# A minibinder for a putative acetyltransferase from Ekhidna

The target is a putative acetyltransferase from Ekhidna.

Target sequence: MITIKEAKVDDVDEIIDLFESTVKAVNKKDYSPEQIAVWTSAKDQNIWSEKVKSQNFYLAKIGNEIVGFSSIDNSGYLDFMYVHKDFQGHGIAKSLLNQIELKARELELTKIHSSVSSTAQPFFKSQGFEVYDQEHKNINDIAFTNALMQKVL

Starting binder: HIEEYKKIDQRRKEIKKEFKSYSPKEQMEHGEDLMNELYDDVRYLKRRLKALKKAGKGKEEIKIVEKAIDKNYKQARKILVTVQKLAQ

Predicted starting complex, target first:
């Protein structure tokens, strides 16, 4: 039932919508309203289009519906991993990660690394990623702390 | 637009009954098509939701549309769970 396809620029508006709805519904359990607002303010269509063009960007679909997305750049940085709020727990993140790992091996990378939100850390740990540092950043004076995680291929 | 919301609600209920009436083989054969019907209605509802939010009015209609979207995704998820279990 789950299929993985490469994203295209024509998909960007739907990707942004899925990103915003997921952060507002799923990540709000671990983040303040101010953090959610700052996080979801990153909706510039041109910036997202450039990421879709420049990264290895994948969609997860069930039937004709986009239910998740993930990406990895050519250096092995996993930039995005998001699953639709109504499709959590159906193996979508795992299917996306399998494609990410396949691409990483095709690129002859030795590891994958990412800056992982509190919400996503349990999934990444379950998939063999390990924490190697913390990232502390401020966006509009709102503090965020992510785990820097990596997986050796 | 109210009549379209009623049609969507009725079709979701019909899909629920149709899927439950199927044998396991029929559920596996037809489940994705029924899910796609639910998703087609969600796409209409999302377009409507975007138009309502752009107009800056219709708070009650926005809630109705959001609830309808949620109901369709929930029914699609129930179909997905059943089909996945049958495939194991």
């Amino acid at each position: 039932m789950i299929t993985i396809k490469e994203a295209k620029v024509d998909d960007v508006d739907e990707i942004i919508d899925l990103f915003e709805s997921t952060v507002k519904a799923v990540n709000k359990k671990d983040y303040s309203p101010e953090q959610i607002a700052v996080w979801t303010s990153a909706k510039d269509q041109n910036i997202w289009s450039e990421k879709v063009k420049s990264q290895n960007f994948y969609l997860a679909k069930i039937g004709n519906e986009i239910v998740g997305f993930s990406s990895i750049d050519n250096s092995g940085y996993l930039d995005f991993m998001y699953v639709h709020k109504d499709f959590q727990g159906h193996g979508i993140a795992k299917s996306l990660l399998n494609q990410i790992e396949l691409k990483a091996r095709e690129l002859e990378l030795t590891k994958i690394h990412s800056s992982v939100s509190s919400t996503a850390q349990p999934f990444f740990k379950s998939q063999g990623f390990e924490v190697y540092d913390q990232e502390h950043k401020n966006i509009n004076d709102i503090a965020f702390t992510n785990a820097l995680m990596q997986k050796v291929l | 637009h109210i009549e379209e919301y009623k049609k969507i609600d009725q079709r979701r209920k019909e899909i629920k009954k149709e899927f439950k009436s199927y044998s396991p083989k029929e559920q596996m054969e037809h489940g994705e098509d029924l899910m796609n019907e639910l998703y087609d209605d969600v796409r209409y509802l999302k377009r409507r939701l975007k138009a309502l939010k752009k107009a800056g009015k219709g708070k009650e209609e926005i809630k109705i549309v959001e609830k309808a979207i949620d109901k369709n995704y929930k029914q699609a998820r129930k179909i997905l769970v059943t089909v996945q279990k049958l495939a194991q």

All structures here are computed rather than measured, so every effect on binding is a prediction.

## The two contact helices

How is a binder mutant with E32->Q, N36->G and Y73->R expected to stack up on binding against the starting design, the first template?

Prediction: Far behind it, so the template stays. In the template, binder E32 and N36 hydrogen-bond to the backbone of target G63 and N64, while binder Y73 lies against target E65, H84, D86 and F87. The mutant has no reliable placement, and no single substitution can be blamed.

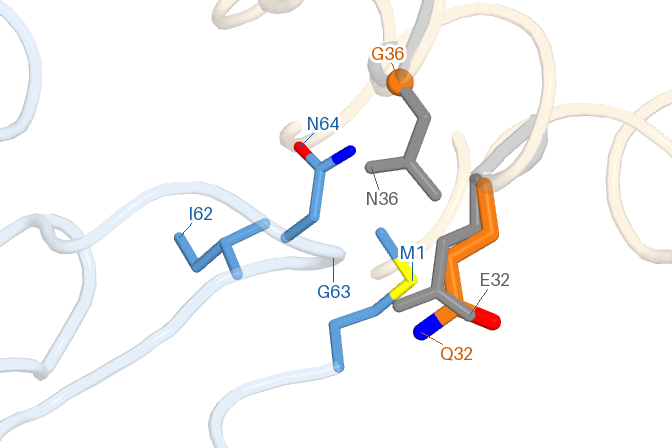
E32->Q and N36->G overlaid on the template's pose near target M1, G63 and N64, with old side chains gray, new ones orange and target residues blue. The close-ups each come from a single predicted structure, whose polar contacts are dashed; the text goes by what most predictions agree on, which may be fewer bonds.

Will the modelled binder hold the target less tightly after Y39->R, R43->N and K46->N?

Prediction: Yes, far less tightly. The original residues, all on binder helix 2, converge on target E65, the tyrosine by packing and the others by salt bridges. Dismantling this cluster may be why the mutant finds no convincing bound position.

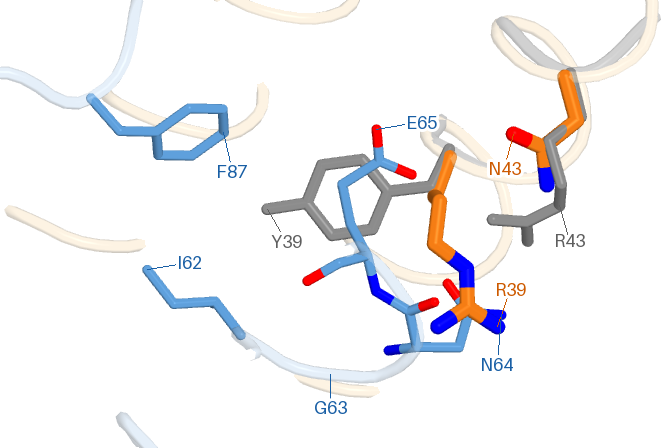
Y39->R and R43->N overlaid on the template's pose near target N64, E65 and F87.

Is the L80->F mutant computed to be worse at binding than the template?

Prediction: No, it is far better, and it becomes the template. On binder helix 3, L80 sits among target M1, I62, F87 and H90. Phenylalanine keeps these neighbors and also reaches target I2, so its larger ring probably fills this mostly nonpolar patch better. Elsewhere, binder K74 gains a salt bridge to target D86, while binder K46 loses its bridge to target E65.

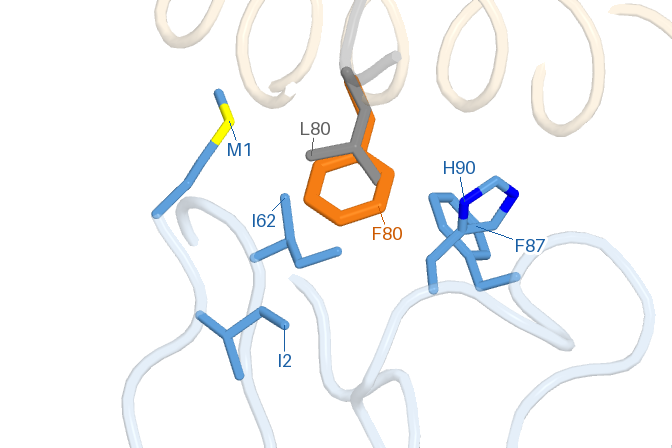
L80->F among target M1, I2, I62, F87 and H90.

Where does the D70->Y mutant stand against the template on predicted binding?

Prediction: Far behind it. Binder D70, on helix 3, forms a salt bridge with target K85, despite lying near the like charge of target D86. Tyrosine gives up the bridge and only grazes that aspartate, and binder F80 loses contact with target F87. A short acid seems to suit this spot better than a bulky neutral ring.

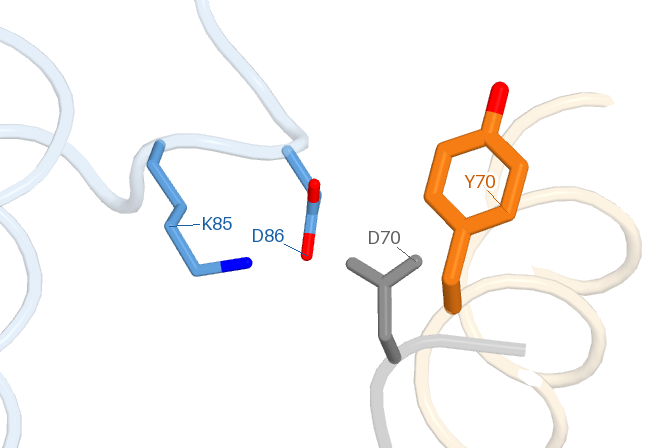
D70->Y beside target K85 and D86.

Is a looser hold on the target expected after D70->E, Y73->N and F80->W?

Prediction: Yes, a much looser one. These substitutions alter helix 3 at its salt bridge to target K85, its ring against target E65 and H84, and its ring in the nonpolar patch. No trustworthy complex emerges to show which matters most.

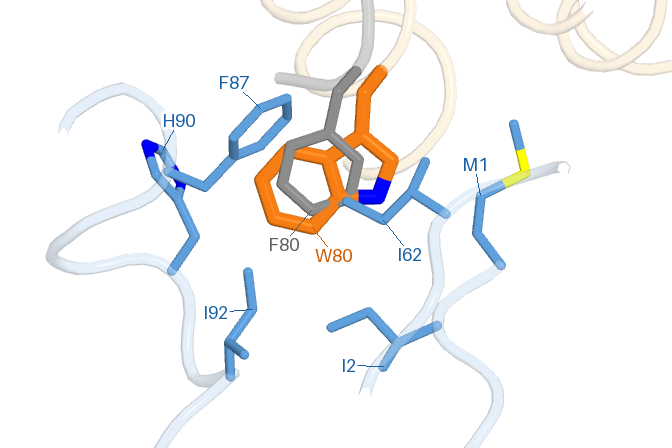
F80->W near target I2, I62, F87, H90 and I92.

## The nonpolar patch and its rim

Does the E32->Y mutant bind worse than the template in the model?

Prediction: Yes, far worse. Binder E32, on helix 2, rests on target G63 and hydrogen-bonds to its backbone. A rigid tyrosine may be unable to meet this loop as a flexible glutamate does, although the mutant's placement is too uncertain to tell.

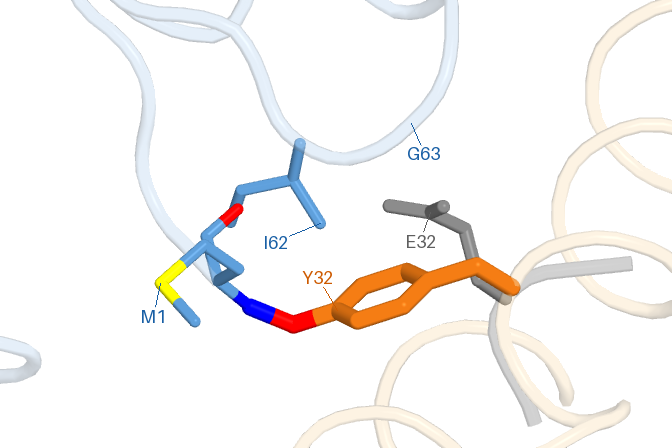
E32->Y near target M1, I62 and G63.

How does the M35->A mutant compare with the template on computed binding?

Prediction: It falls far behind. Binder M35 reaches from helix 2 to target M1 and I62, whereas alanine makes no lasting contact. The binder shifts, and its R43 and K46 lose their salt bridges to target E65 and D17. The long nonpolar side chain probably helps seat the whole helix.

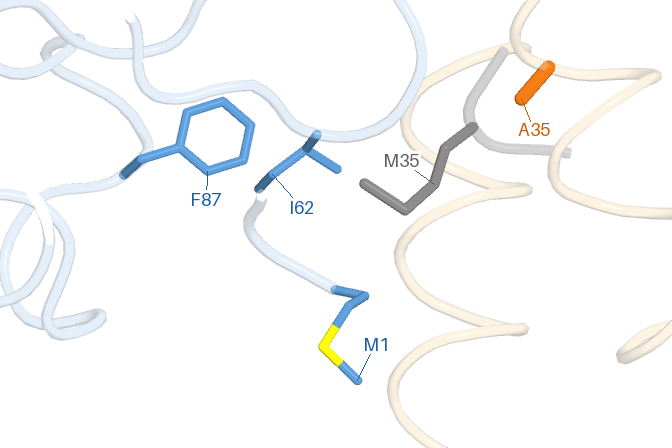
M35->A near target M1, I62 and F87.

Should the target be expected to bind less tightly after E32->L, F80->W and V83->N?

Prediction: Yes, far less tightly. Leucine touches target I62 and G63 but cannot make glutamate's hydrogen bond. Tryptophan trades target M1 for I92, and asparagine gives up valine's contact with the same methionine. Uncovering target M1 and losing the bond could both contribute, but the effects cannot be separated.

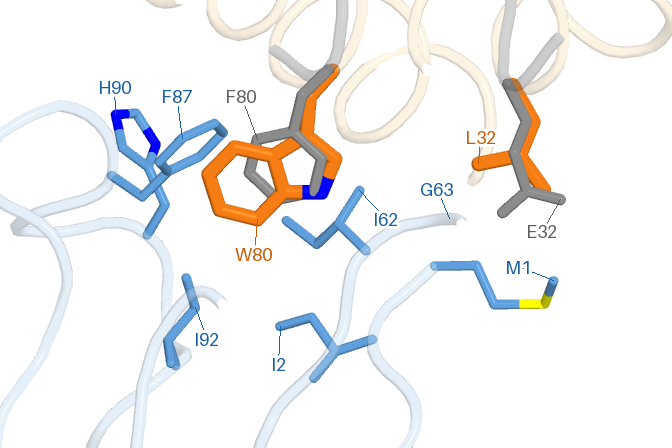
F80->W and E32->L around target M1, I62, G63, F87 and I92.

Is a mutant with E32->H, Y39->E and F80->Y a poorer predicted binder than the template?

Prediction: Yes, much poorer. It has no dependable bound arrangement. Binder Y39 lies against target E65 in the template, so a glutamate there might be repelled. The bond to target G63 and the fit in the nonpolar patch may suffer too.

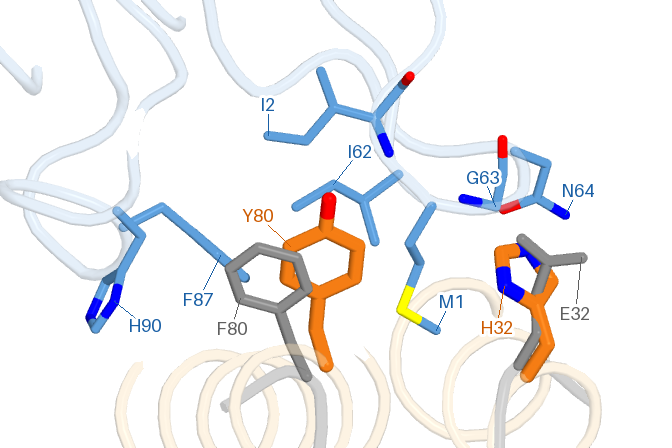
F80->Y and E32->H overlaid on the template's pose near target I62, G63, F87 and H90.

How does predicted binding with R77->N, F80->Y and V81->S measure up to the template's?

Prediction: It is behind. Asparagine preserves arginine's hydrogen bond to the backbone of target D86. Tyrosine, however, loses phenylalanine's contacts with target I2 and F87, and serine only brushes target H90, where valine packs. Thinner nonpolar packing along helix 3 is a plausible cause.

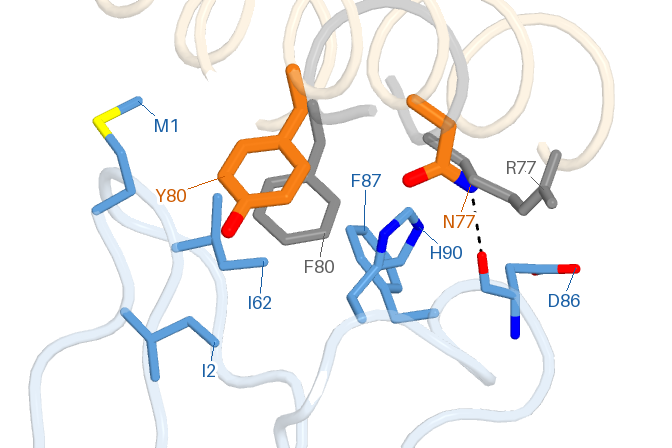
F80->Y and R77->N near target I2, D86, F87 and H90.

## The charged flanks

Will K74->D loosen the binder's modelled grip on the target?

Prediction: No, it is about equally tight, and the template keeps K74. This helix 3 lysine pairs with target D86 but also lies near the positive target K85. Aspartate engages neither. The attraction and repulsion may roughly cancel, or both may simply be weak.

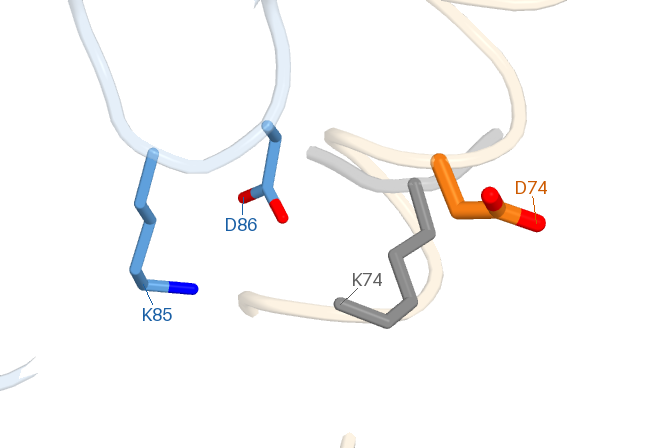
K74->D beside target K85 and D86.

Is the K46->L mutant expected to bind worse than the template?

Prediction: Yes, far worse. In the current template, binder K46 on helix 2 forms a salt bridge with target D17. Leucine has no charge to offer, and the mutant cannot be placed with confidence, which suggests that the pairing helps position the helix.

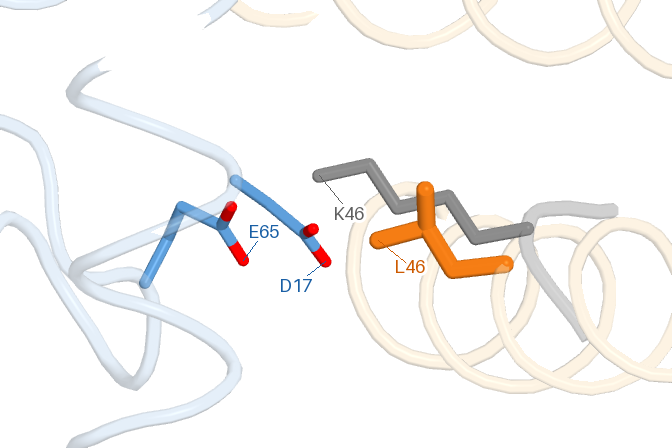
K46->L near target D17 and E65.

## Around target I62 to E65 and F87

How does a mutant with Y39->G, F80->Y and V81->A fare against the template on predicted binding?

Prediction: It trails. Glycine removes the ring that lies on target E65 and may also weaken helix 2, while alanine scarcely reaches target H90. Binder Y80 gains target I92 and a hydrogen bond to the backbone of target H90, but leaves target I62. The new contacts apparently do not repay the losses.

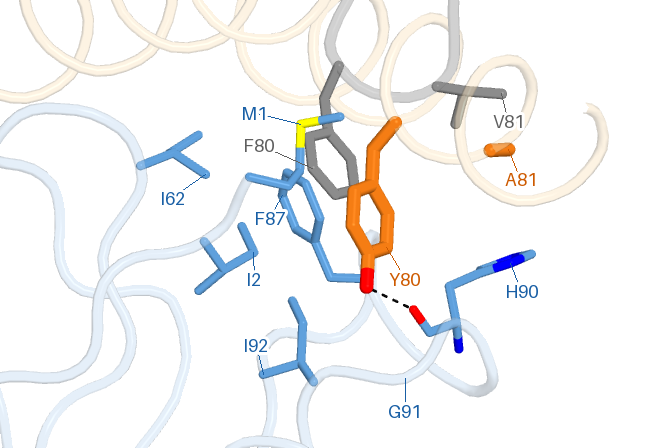
F80->Y and V81->A near target I62, F87, H90 and I92.

Will the target be held less tightly in the model after E4->K, Y39->F and G58->N?

Prediction: No, far more tightly, and all three substitutions join F80 in the template. Where binder Y39 touches only target E65, F39 also meets target I62 and F87. Dropping the hydroxyl may let the ring settle against these nonpolar neighbors. Binder D40 also regains a hydrogen bond to target N64. Binder positions 4, on helix 1, and 58, in a loop, make no stable target contact before or after, so F39 is the likeliest contributor, though no mutant isolates it.

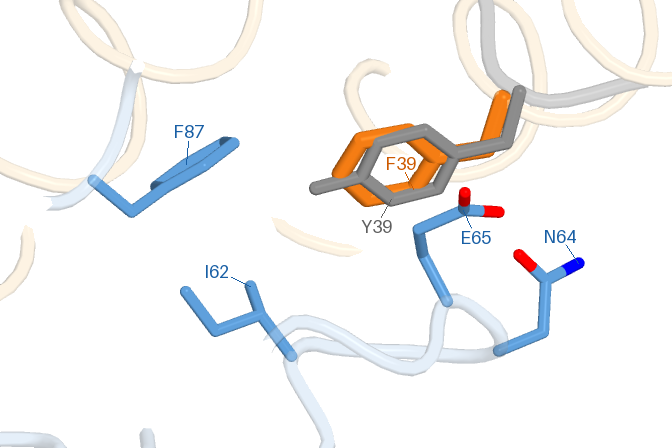
Y39->F among target I62, N64, E65 and F87.

Is computed binding worse for the D40->R mutant than for this template?

Prediction: No, they are comparable, and D40 stays. Arginine at this helix 2 position loses aspartate's hydrogen bond to target N64, and binder R43 loses one to the same side chain. Those bonds appear to add little.

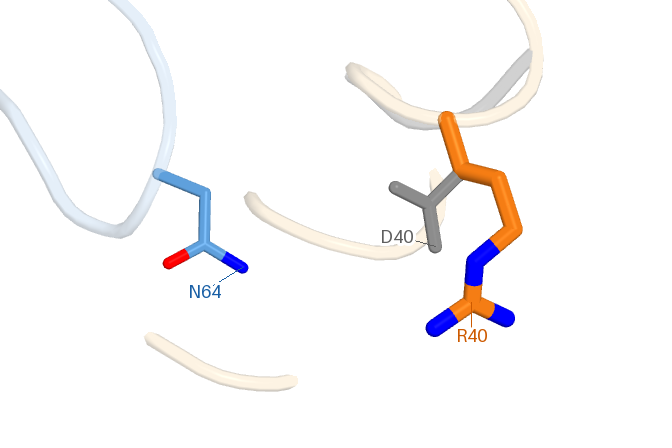
D40->R beside target N64.

Where do E32->L, F39->W and D70->E leave predicted binding relative to the template?

Prediction: Far behind it. Leucine adds a contact with target I62, but tryptophan loses phenylalanine's contact with target F87. Glutamate fails to keep aspartate's salt bridge to target K85 despite having the same charge. Shape and reach seem to matter, though the loss cannot be assigned to one substitution.

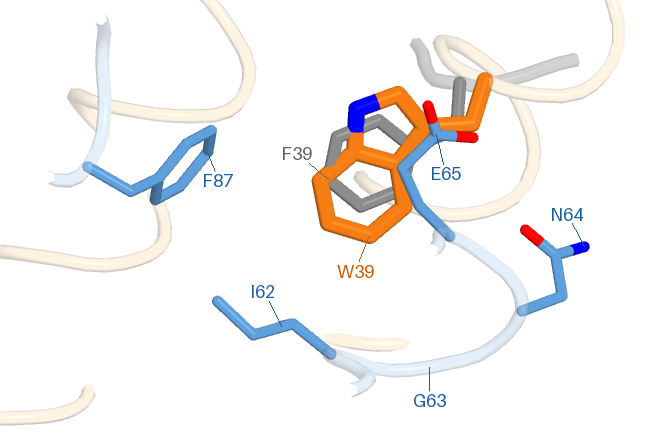
F39->W near target I62, E65 and F87.

Is the target expected to be bound less tightly after N36->T, R43->A and F80->I?

Prediction: Yes, far less tightly. Threonine only skims target G63 and N64, losing asparagine's backbone hydrogen bond. Alanine removes arginine's bonds to target N64 and its salt bridge to target E65, and isoleucine falls short of target I2. Both helices lose contacts, and either could account for the drop.

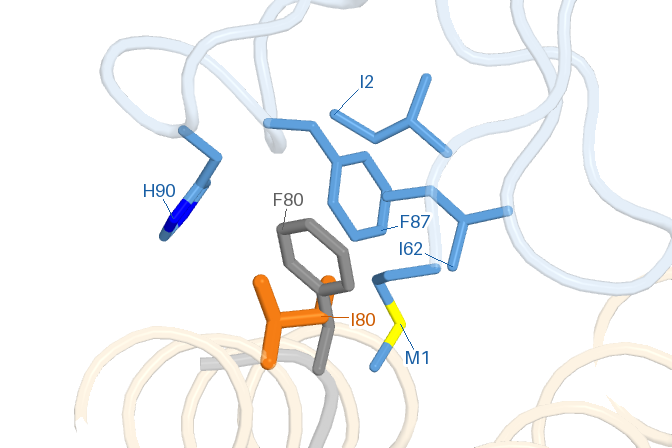
F80->I among target M1, I2, I62, F87 and H90.

## The whole interface

The best design overall carries E4->K, Y39->F, G58->N and L80->F. It is predicted to bind far better than the starting design, and its interface is modelled with confidence.

Final binder: HIEKYKKIDQRRKEIKKEFKSYSPKEQMEHGEDLMNELFDDVRYLKRRLKALKKAGKNKEEIKIVEKAIDKNYKQARKIFVTVQKLAQ

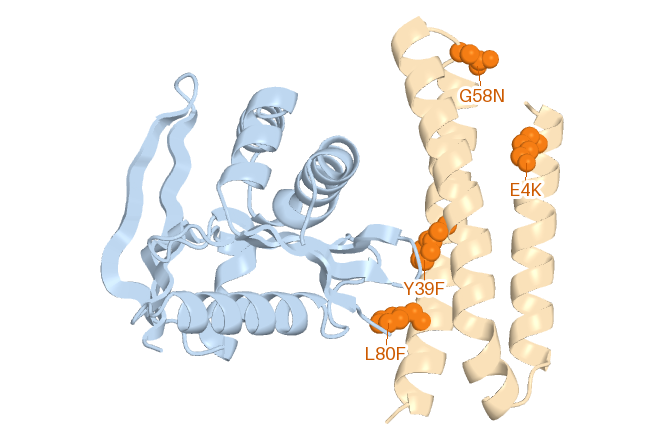
The final complex, with the target pale blue, the binder pale orange and side chains that differ from the start as orange spheres.

The predictions favor nonpolar side chains of the right size over the patch around target I2, I62, F87 and H90. Phenylalanine at binder position 80 has the clearest support, joined by methionine at 35 and probably phenylalanine at 39. Around this core, they favor binder E32 against target G63, binder K46 paired with target D17, and binder D70 paired with target K85. Binder N36, R43 and Y73 look worth keeping, though they change only alongside other residues. Binder positions 40 and 74 each tolerate a reversed charge.

The predictions argue against trimming binder position 35 to alanine, putting tyrosine at 32 or 70, or replacing the lysine at 46 with leucine. Every mutant with tryptophan, tyrosine or isoleucine at 80, or with a charged residue, glycine or tryptophan at 39, also fares worse, although each carries other substitutions that may share the blame.